Side-chain swaps in a minibinder against a DUF6455 family protein

The target is a DUF6455 family protein from Pleomorphomonadaceae.

Target sequence: MTEAMMDQRTDKPAADSEPRLMRDMIHALAIDGLVTGAERAEAAALCERCGDRGQCQEFLASPTLRGVEHAPDFCLNKDRFDALATEVPSTF

Starting binder sequence: SPERERMAFLRREIRFYFKIAERMLVRASKEDPRARELVKLLERLGERIDSLSLGELEELLDNLLDIMYGGYSYDEMIERMRDVVEYFIRNQ

Co-folded model of the target and the binder:
Amino acid sequence: MTEAMMDQRTDKPAADSEPRLMRDMIHALAIDGLVTGAERAEAAALCERCGDRGQCQEFLASPTLRGVEHAPDFCLNKDRFDALATEVPSTF
Amino acid sequence: SPERERMAFLRREIRFYFKIAERMLVRASKEDPRARELVKLLERLGERIDSLSLGELEELLDNLLDIMYGGYSYDEMIERMRDVVEYFIRNQ
């Protein structure tokens, strides 16, 4: 739990090796502490194979993108990330 | 005014990080009554965000980021978060 949150705020060797766009997407969805362990490694591997990085950058560049409910349709991690955002609802 | 714009920004940031924190706490609450109680306290503080002064908003956000991303253990994060949230609920 704590290590995933540290990856969002402070640089760690593991955080520096992760795809930046993945970390930004996780943060945009407000699921920072929910993507950990093997699940996080798998998500990173999918982002390394992603052919839609330009679209991802455009999605993440929105100035109002804070705690959105859904990853974009092109995202290889969409099913998992959307499930996490839905499984653990928030009143904020 | 710059002050009003700053306060609006701080309120949005606090609500965003409350969303992240609440999701983590809701998941932990299945096994930890401290997390369950803290979800309720966080929601109570959330109802008062608009009544906080600029100094209180800056202090709350600073504490929130330190607790969530400062490298604390789970147990210490829980205790520190409860202390901060109760402080801002009680002090007017």

Every structure and every change in binding described here is a computed prediction; none has been measured.

What happens when the starting binder receives Lys19→Glu in helix 1?

Prediction: The mutant is predicted to bind far worse, so the starting design remains the baseline. Lys19 lies against the target's Ala30, Gly67 and Phe92 and hydrogen-bonds to the Phe92 backbone. With glutamate, no reliable complex emerges. A shorter, negative side chain probably replaces neither lysine's reach nor its hydrogen-bond donor.

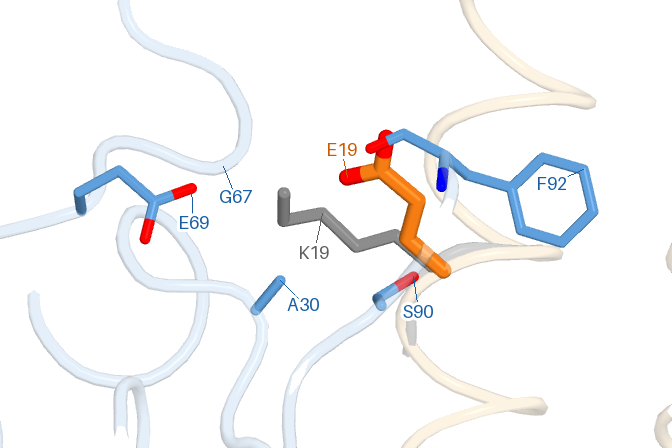
Lys19→Glu is overlaid on the baseline pose, with the old side chain gray, the new one orange, and target residues including Ala30, Gly67 and Phe92 blue. Here and below, any dashes link polar atoms that lie close in one sampled model; only those that persist from model to model count as bonds in the text.

How does Leu65→Asp, in the binder's helix 3, fare?

Prediction: It scores below the baseline and is dropped. Neither residue keeps a steady contact with the target, yet binder Lys19 and Leu42 lose interactions with target Phe92, and binder Glu22 no longer rests against target Ser90. A charge in place of leucine may disturb the binder's own helix packing.

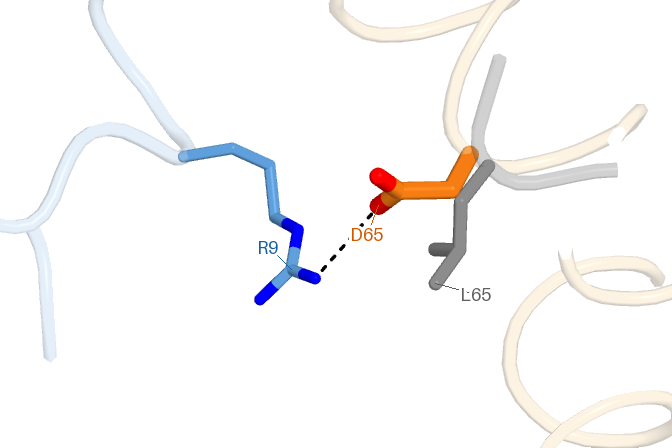
Leu65→Asp is shown with target Arg9.

What does Ile20→Tyr do in the binder's helix 1?

Prediction: The swap is predicted to be severely damaging and is not kept. Ile20 fits against the target's Ala30 and Asp32, whereas the tyrosine mutant cannot be placed with confidence. The site seems to suit a compact hydrophobic group, with little room for a ring.

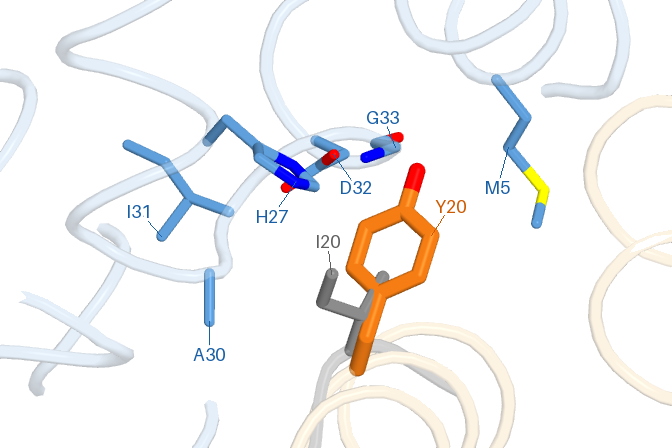
Ile20→Tyr is overlaid on the baseline pose beside target Met5, His27 and Ala30 through Gly33.

How does Ile20→Asn compare with the baseline?

Prediction: It scores far below, and isoleucine stays. The fit against target Ala30 and Asp32 again gives way to an uncertain binding arrangement. Asparagine is close to isoleucine in size, so hydrophobic character and shape probably matter as well as bulk.

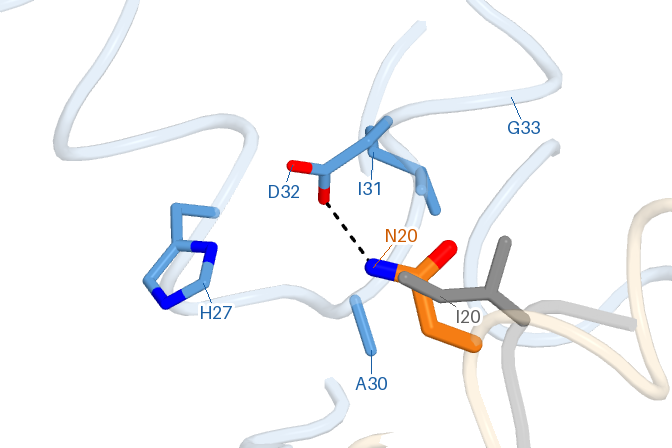
Ile20→Asn appears with target His27 and Ala30 through Gly33.

What follows from Tyr69→His in the binder's helix 3?

Prediction: This mutant is predicted to bind better and becomes the baseline, carrying His69 forward. Tyr69 lies against target Met5 and Arg9 and hydrogen-bonds to target Asp32. The smaller histidine only grazes the target's Thr10 through Pro13 and His27. The binder shifts, and its Met24 and Tyr74 lose contact with target Met5 and Met1, respectively. These contacts do not explain the gain, though removing tyrosine may allow a more favorable overall fit.

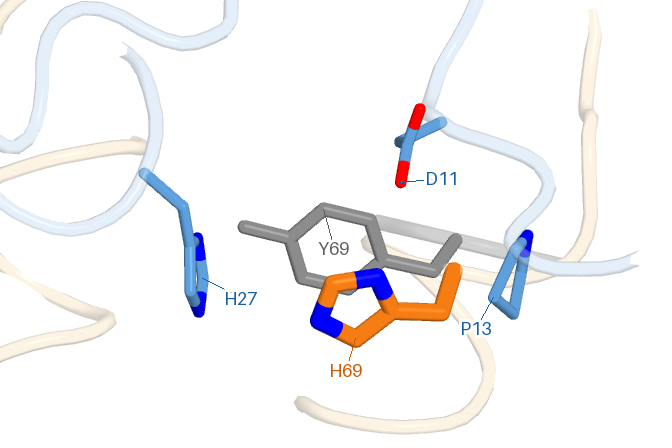
Tyr69→His is shown with the old binder overlaid on the new pose, near target Asp11, Pro13 and His27.

What is the effect of Phe18→Leu in the binder's helix 1?

Prediction: It is predicted to weaken binding and is set aside. Both side chains touch target Phe92. Binder Arg15 gains a contact with that ring, while binder Tyr17 loses its hydrogen bond to target His27. An aromatic partner may suit Phe92 better than a smaller aliphatic one.

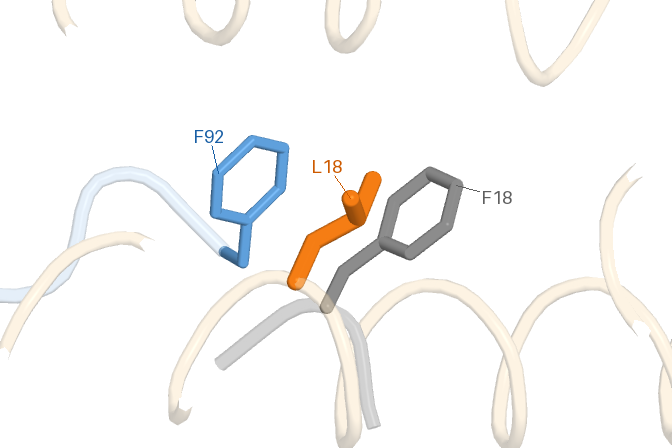
Phe18→Leu is drawn beside target Phe92.

How does the binder respond to Arg27→Glu in helix 1?

Prediction: It is predicted to bind much worse, so arginine stays. Arg27 rests against target Leu34 and hydrogen-bonds to its backbone; the mutant has no dependable placement. Glutamate is shorter and cannot donate a hydrogen bond, which, along with the reversed charge, could account for the loss.

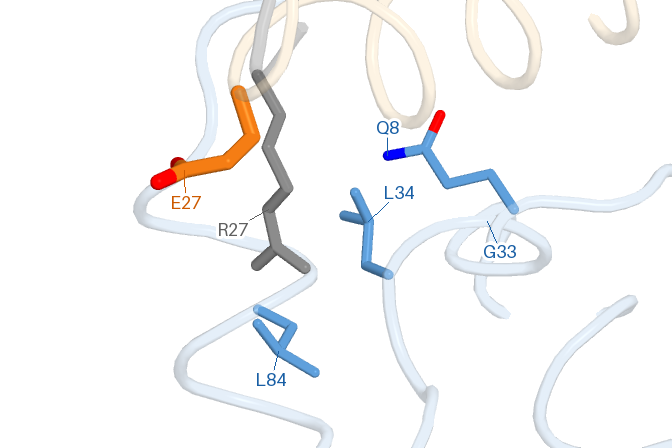
Arg27→Glu is overlaid on the baseline pose with target Gln8, Gly33, Leu34 and Leu84.

Where does Asp32→Gly, in a binder loop, leave the design?

Prediction: The mutant scores below the baseline and is discarded. Neither residue makes a lasting target contact, but the binder settles differently. No direct interaction explains the result; glycine may loosen the loop that follows helix 1.

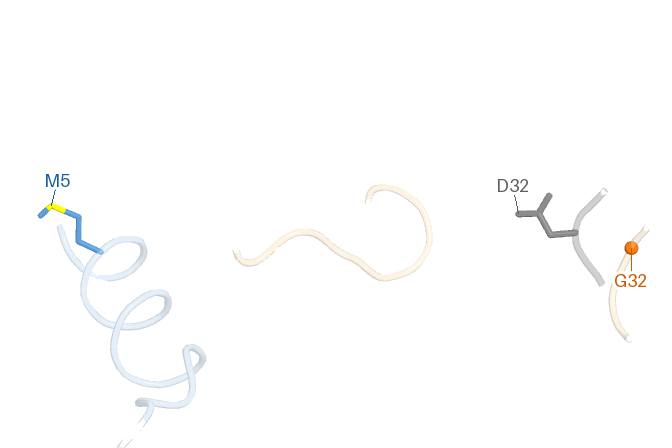
The binder's Asp32→Gly is shown with target Met5.

What comes of Gly46→Glu in the binder's helix 2?

Prediction: The swap is predicted to weaken binding greatly, and glycine is retained. Gly46 only brushes target Phe92. Glutamate makes fuller contact with that ring, but binder Lys19 loses its own. The absence of a side chain probably leaves room for Phe92 to sit among its other partners.

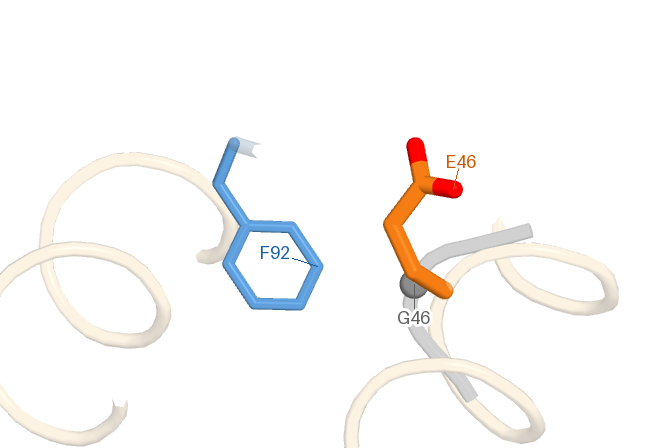
Gly46→Glu appears next to target Phe92.

How does Arg23→Thr, in the binder's helix 1, turn out?

Prediction: It scores far below the baseline and is not adopted. Arg23 hydrogen-bonds to the backbones of target Leu29, Ala30 and Ala85 and lies against Leu34, Ala85 and Val88. Threonine touches target Gly33, Leu34 and Val88, but bonds only to the Gly33 backbone. The binder moves, and its Tyr17, Lys19 and Glu22 lose interactions too. Threonine seems too short to tie together the separate target segments that arginine spans.

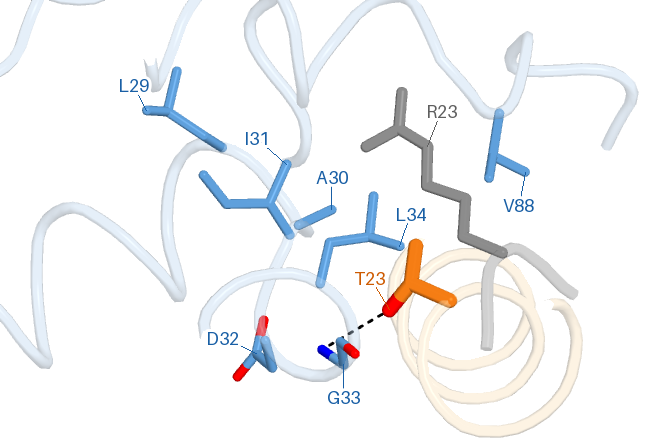
Arg23→Thr is drawn with target Leu29 through Leu34 and Val88.

What does Glu13→His change in the binder's helix 1?

Prediction: The mutant is predicted to bind worse, leaving the baseline unchanged. Glu13 lies alongside target Arg66 and forms a salt bridge with it, while histidine finds no steady partner. A mostly neutral ring is presumably a poor substitute for a carboxylate opposite arginine.

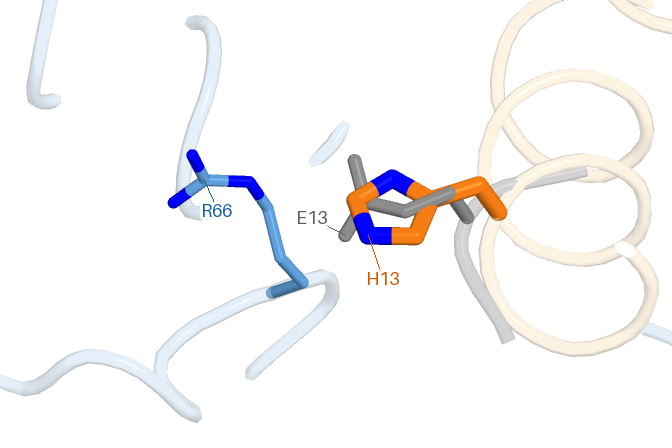
Glu13→His is shown with target Arg66.

What results from Ile67→Val in the binder's helix 3?

Prediction: This swap is predicted to be damaging and is dropped. The Ile67 backbone hydrogen-bonds to target Thr10, whereas valine holds no consistent contact. Since the bond comes from the main chain, the smaller side chain probably acts indirectly, by altering how the helix end sits.

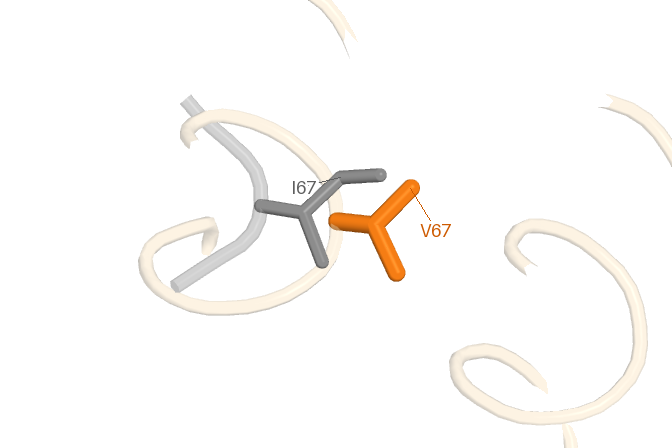
Ile67→Val is shown with no target residue near enough to draw.

How does Ile20→Lys fare in the binder's helix 1?

Prediction: It is predicted to bind far worse, and Ile20 remains. Isoleucine's contacts with target Ala30 and Asp32 give way to a complex too uncertain to interpret, even though lysine might in principle pair with that aspartate. Together with tyrosine and asparagine, this points to a need for a compact, nonpolar side chain.

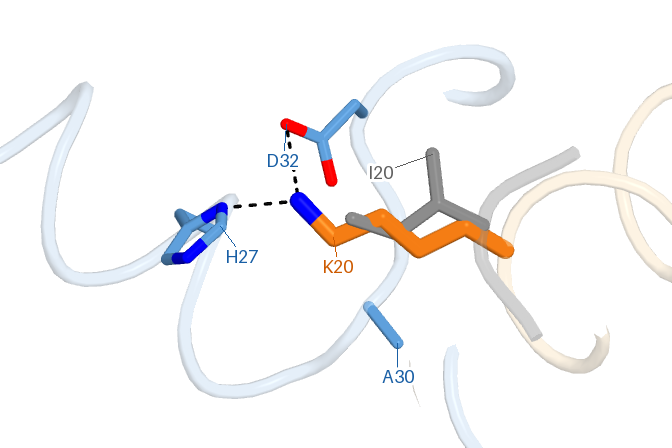
Ile20→Lys appears with target His27, Ala30 and Asp32.

What happens with Phe18→Ile in the binder's helix 1?

Prediction: The mutant scores far below the baseline, so phenylalanine stays. Isoleucine still touches target Phe92, and binder Arg15 gains contact with that ring, but binder Leu42 loses it. As with leucine, the missing aromatic face may be costly, and branching close to the backbone could make the fit poorer still.

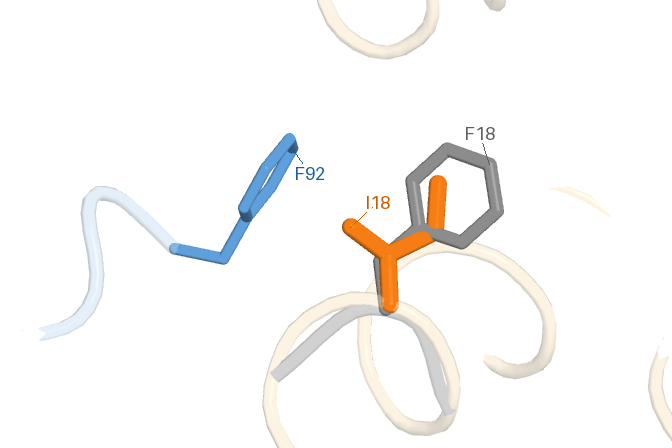
Phe18→Ile is drawn beside target Phe92.

What is the outcome of Glu31→Leu, at the end of the binder's helix 1?

Prediction: It is predicted to be highly damaging and is not kept. Glu31 touches target Met1, and the leucine mutant yields no trustworthy pose. That contact hardly explains so large an effect, although a polar residue may suit this helix end better.

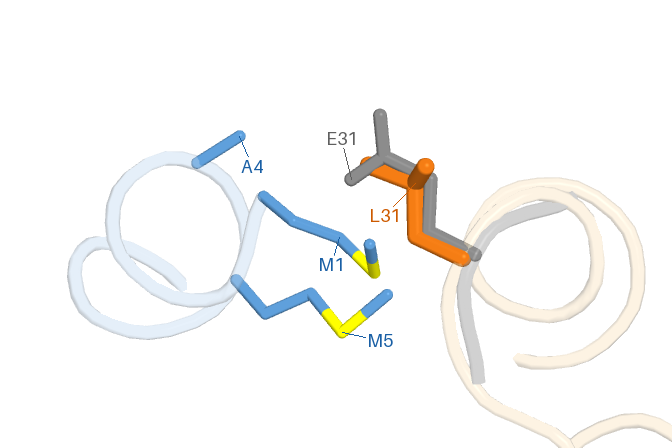
Glu31→Leu is overlaid on the baseline pose near target Met1, Ala4 and Met5.

How does Gly71→Arg, in the binder loop after helix 3, compare?

Prediction: It scores below the baseline, which stands. The Gly71 backbone hydrogen-bonds to target Thr10 and to the main chain of target Asp11. Arginine keeps neither bond, the binder shifts, and its Tyr17 loses the hydrogen bond to target His27. Glycine may permit a loop shape that arginine adopts less easily.

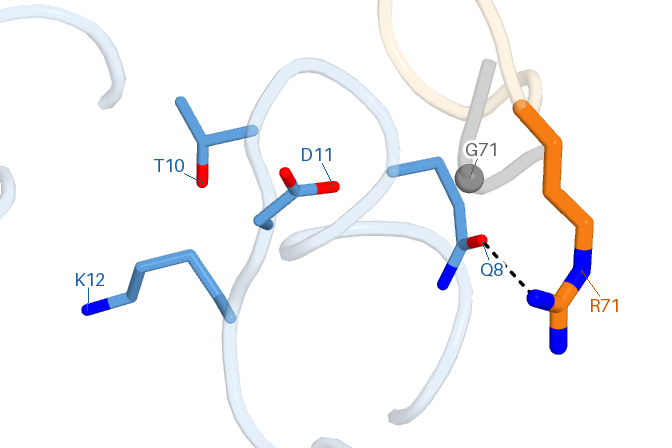
Gly71→Arg is shown with target Gln8, Thr10, Asp11 and Lys12.

What does Tyr17→Asp do in the binder's helix 1?

Prediction: The swap is predicted to weaken binding sharply and is discarded. Tyr17 both leans on target His27 and hydrogen-bonds to it. Aspartate makes no stable contact, and the binder changes position. It probably lacks the reach and ring surface to engage that histidine.

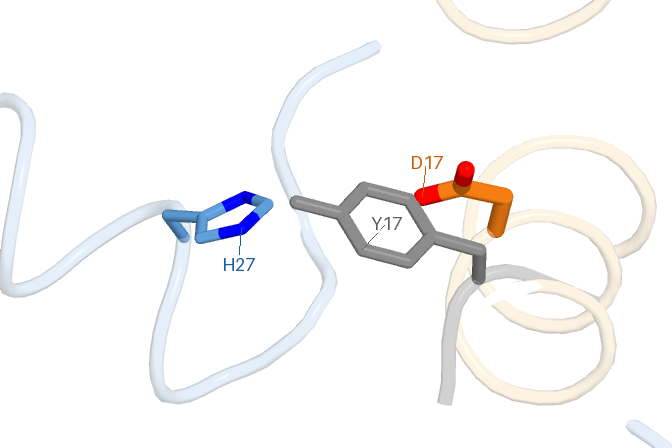
Tyr17→Asp appears with target His27.

What follows from Phe16→His in the binder's helix 1?

Prediction: The swap is predicted to strengthen binding and is kept. Phe16 lies against target His27, Ala30, Arg66 and Gly67. Histidine trades the Gly67 contact for Ala28 and adds a hydrogen bond to the target's His27 backbone. Elsewhere, binder Arg12 meets target Arg66, and binder Lys19 gains a salt bridge with target Glu69. The site appears to reward a flat ring that can also hydrogen-bond.

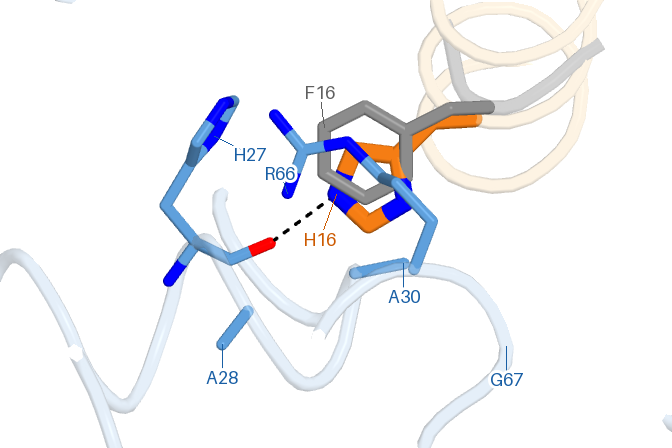
Phe16→His is drawn with target His27, Ala28, Ala30, Arg66 and Gly67.

The best design overall combines Tyr69→His with Phe16→His and is predicted to bind far better than the start, through a confidently modelled interface.

Final binder sequence: SPERERMAFLRREIRHYFKIAERMLVRASKEDPRARELVKLLERLGERIDSLSLGELEELLDNLLDIMHGGYSYDEMIERMRDVVEYFIRNQ

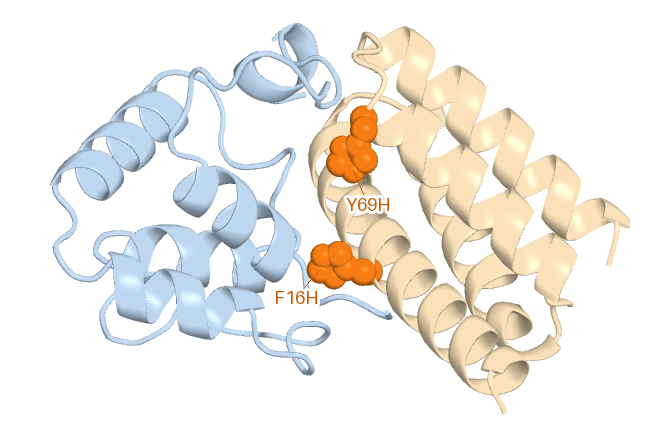
The whole final complex shows the target in pale blue and the binder in pale orange, with the side chains from Phe16→His and Tyr69→His as orange spheres.

The predictions favor an interface carried mainly by the binder's helix 1. They prefer an acid at position 13 opposite target Arg66, and hydrogen-bonding rings, His16 and Tyr17, beside target His27. Binder position 20 is best served by compact, hydrophobic isoleucine. Long, positive side chains suit positions 19, 23 and 27: in the final model, Lys19 pairs with target Glu69, Arg23 bridges stretches of target backbone, and Arg27 reaches target Leu34 and Glu87. Binder Glu22 hydrogen-bonds to target Ser90 and Thr91, though no swap tests it.

Around target Phe92, the predictions favor aromatic Phe18 and the space left by Gly46, with Leu42 adding contact. They also prefer histidine to tyrosine at binder position 69 and glycine to arginine at 71, within a stretch whose backbone bonds to target Arg9 through Asp11.

The modelled results argue against reversing the charge at binder positions 19 or 27, shortening 17 or 23, putting bulky or polar groups at 20, removing the ring at 18, or crowding 46. They also counsel care with the binder's Glu31, Asp32, Leu65 and Ile67, where swaps lower predicted binding despite little or no side-chain contact with the target.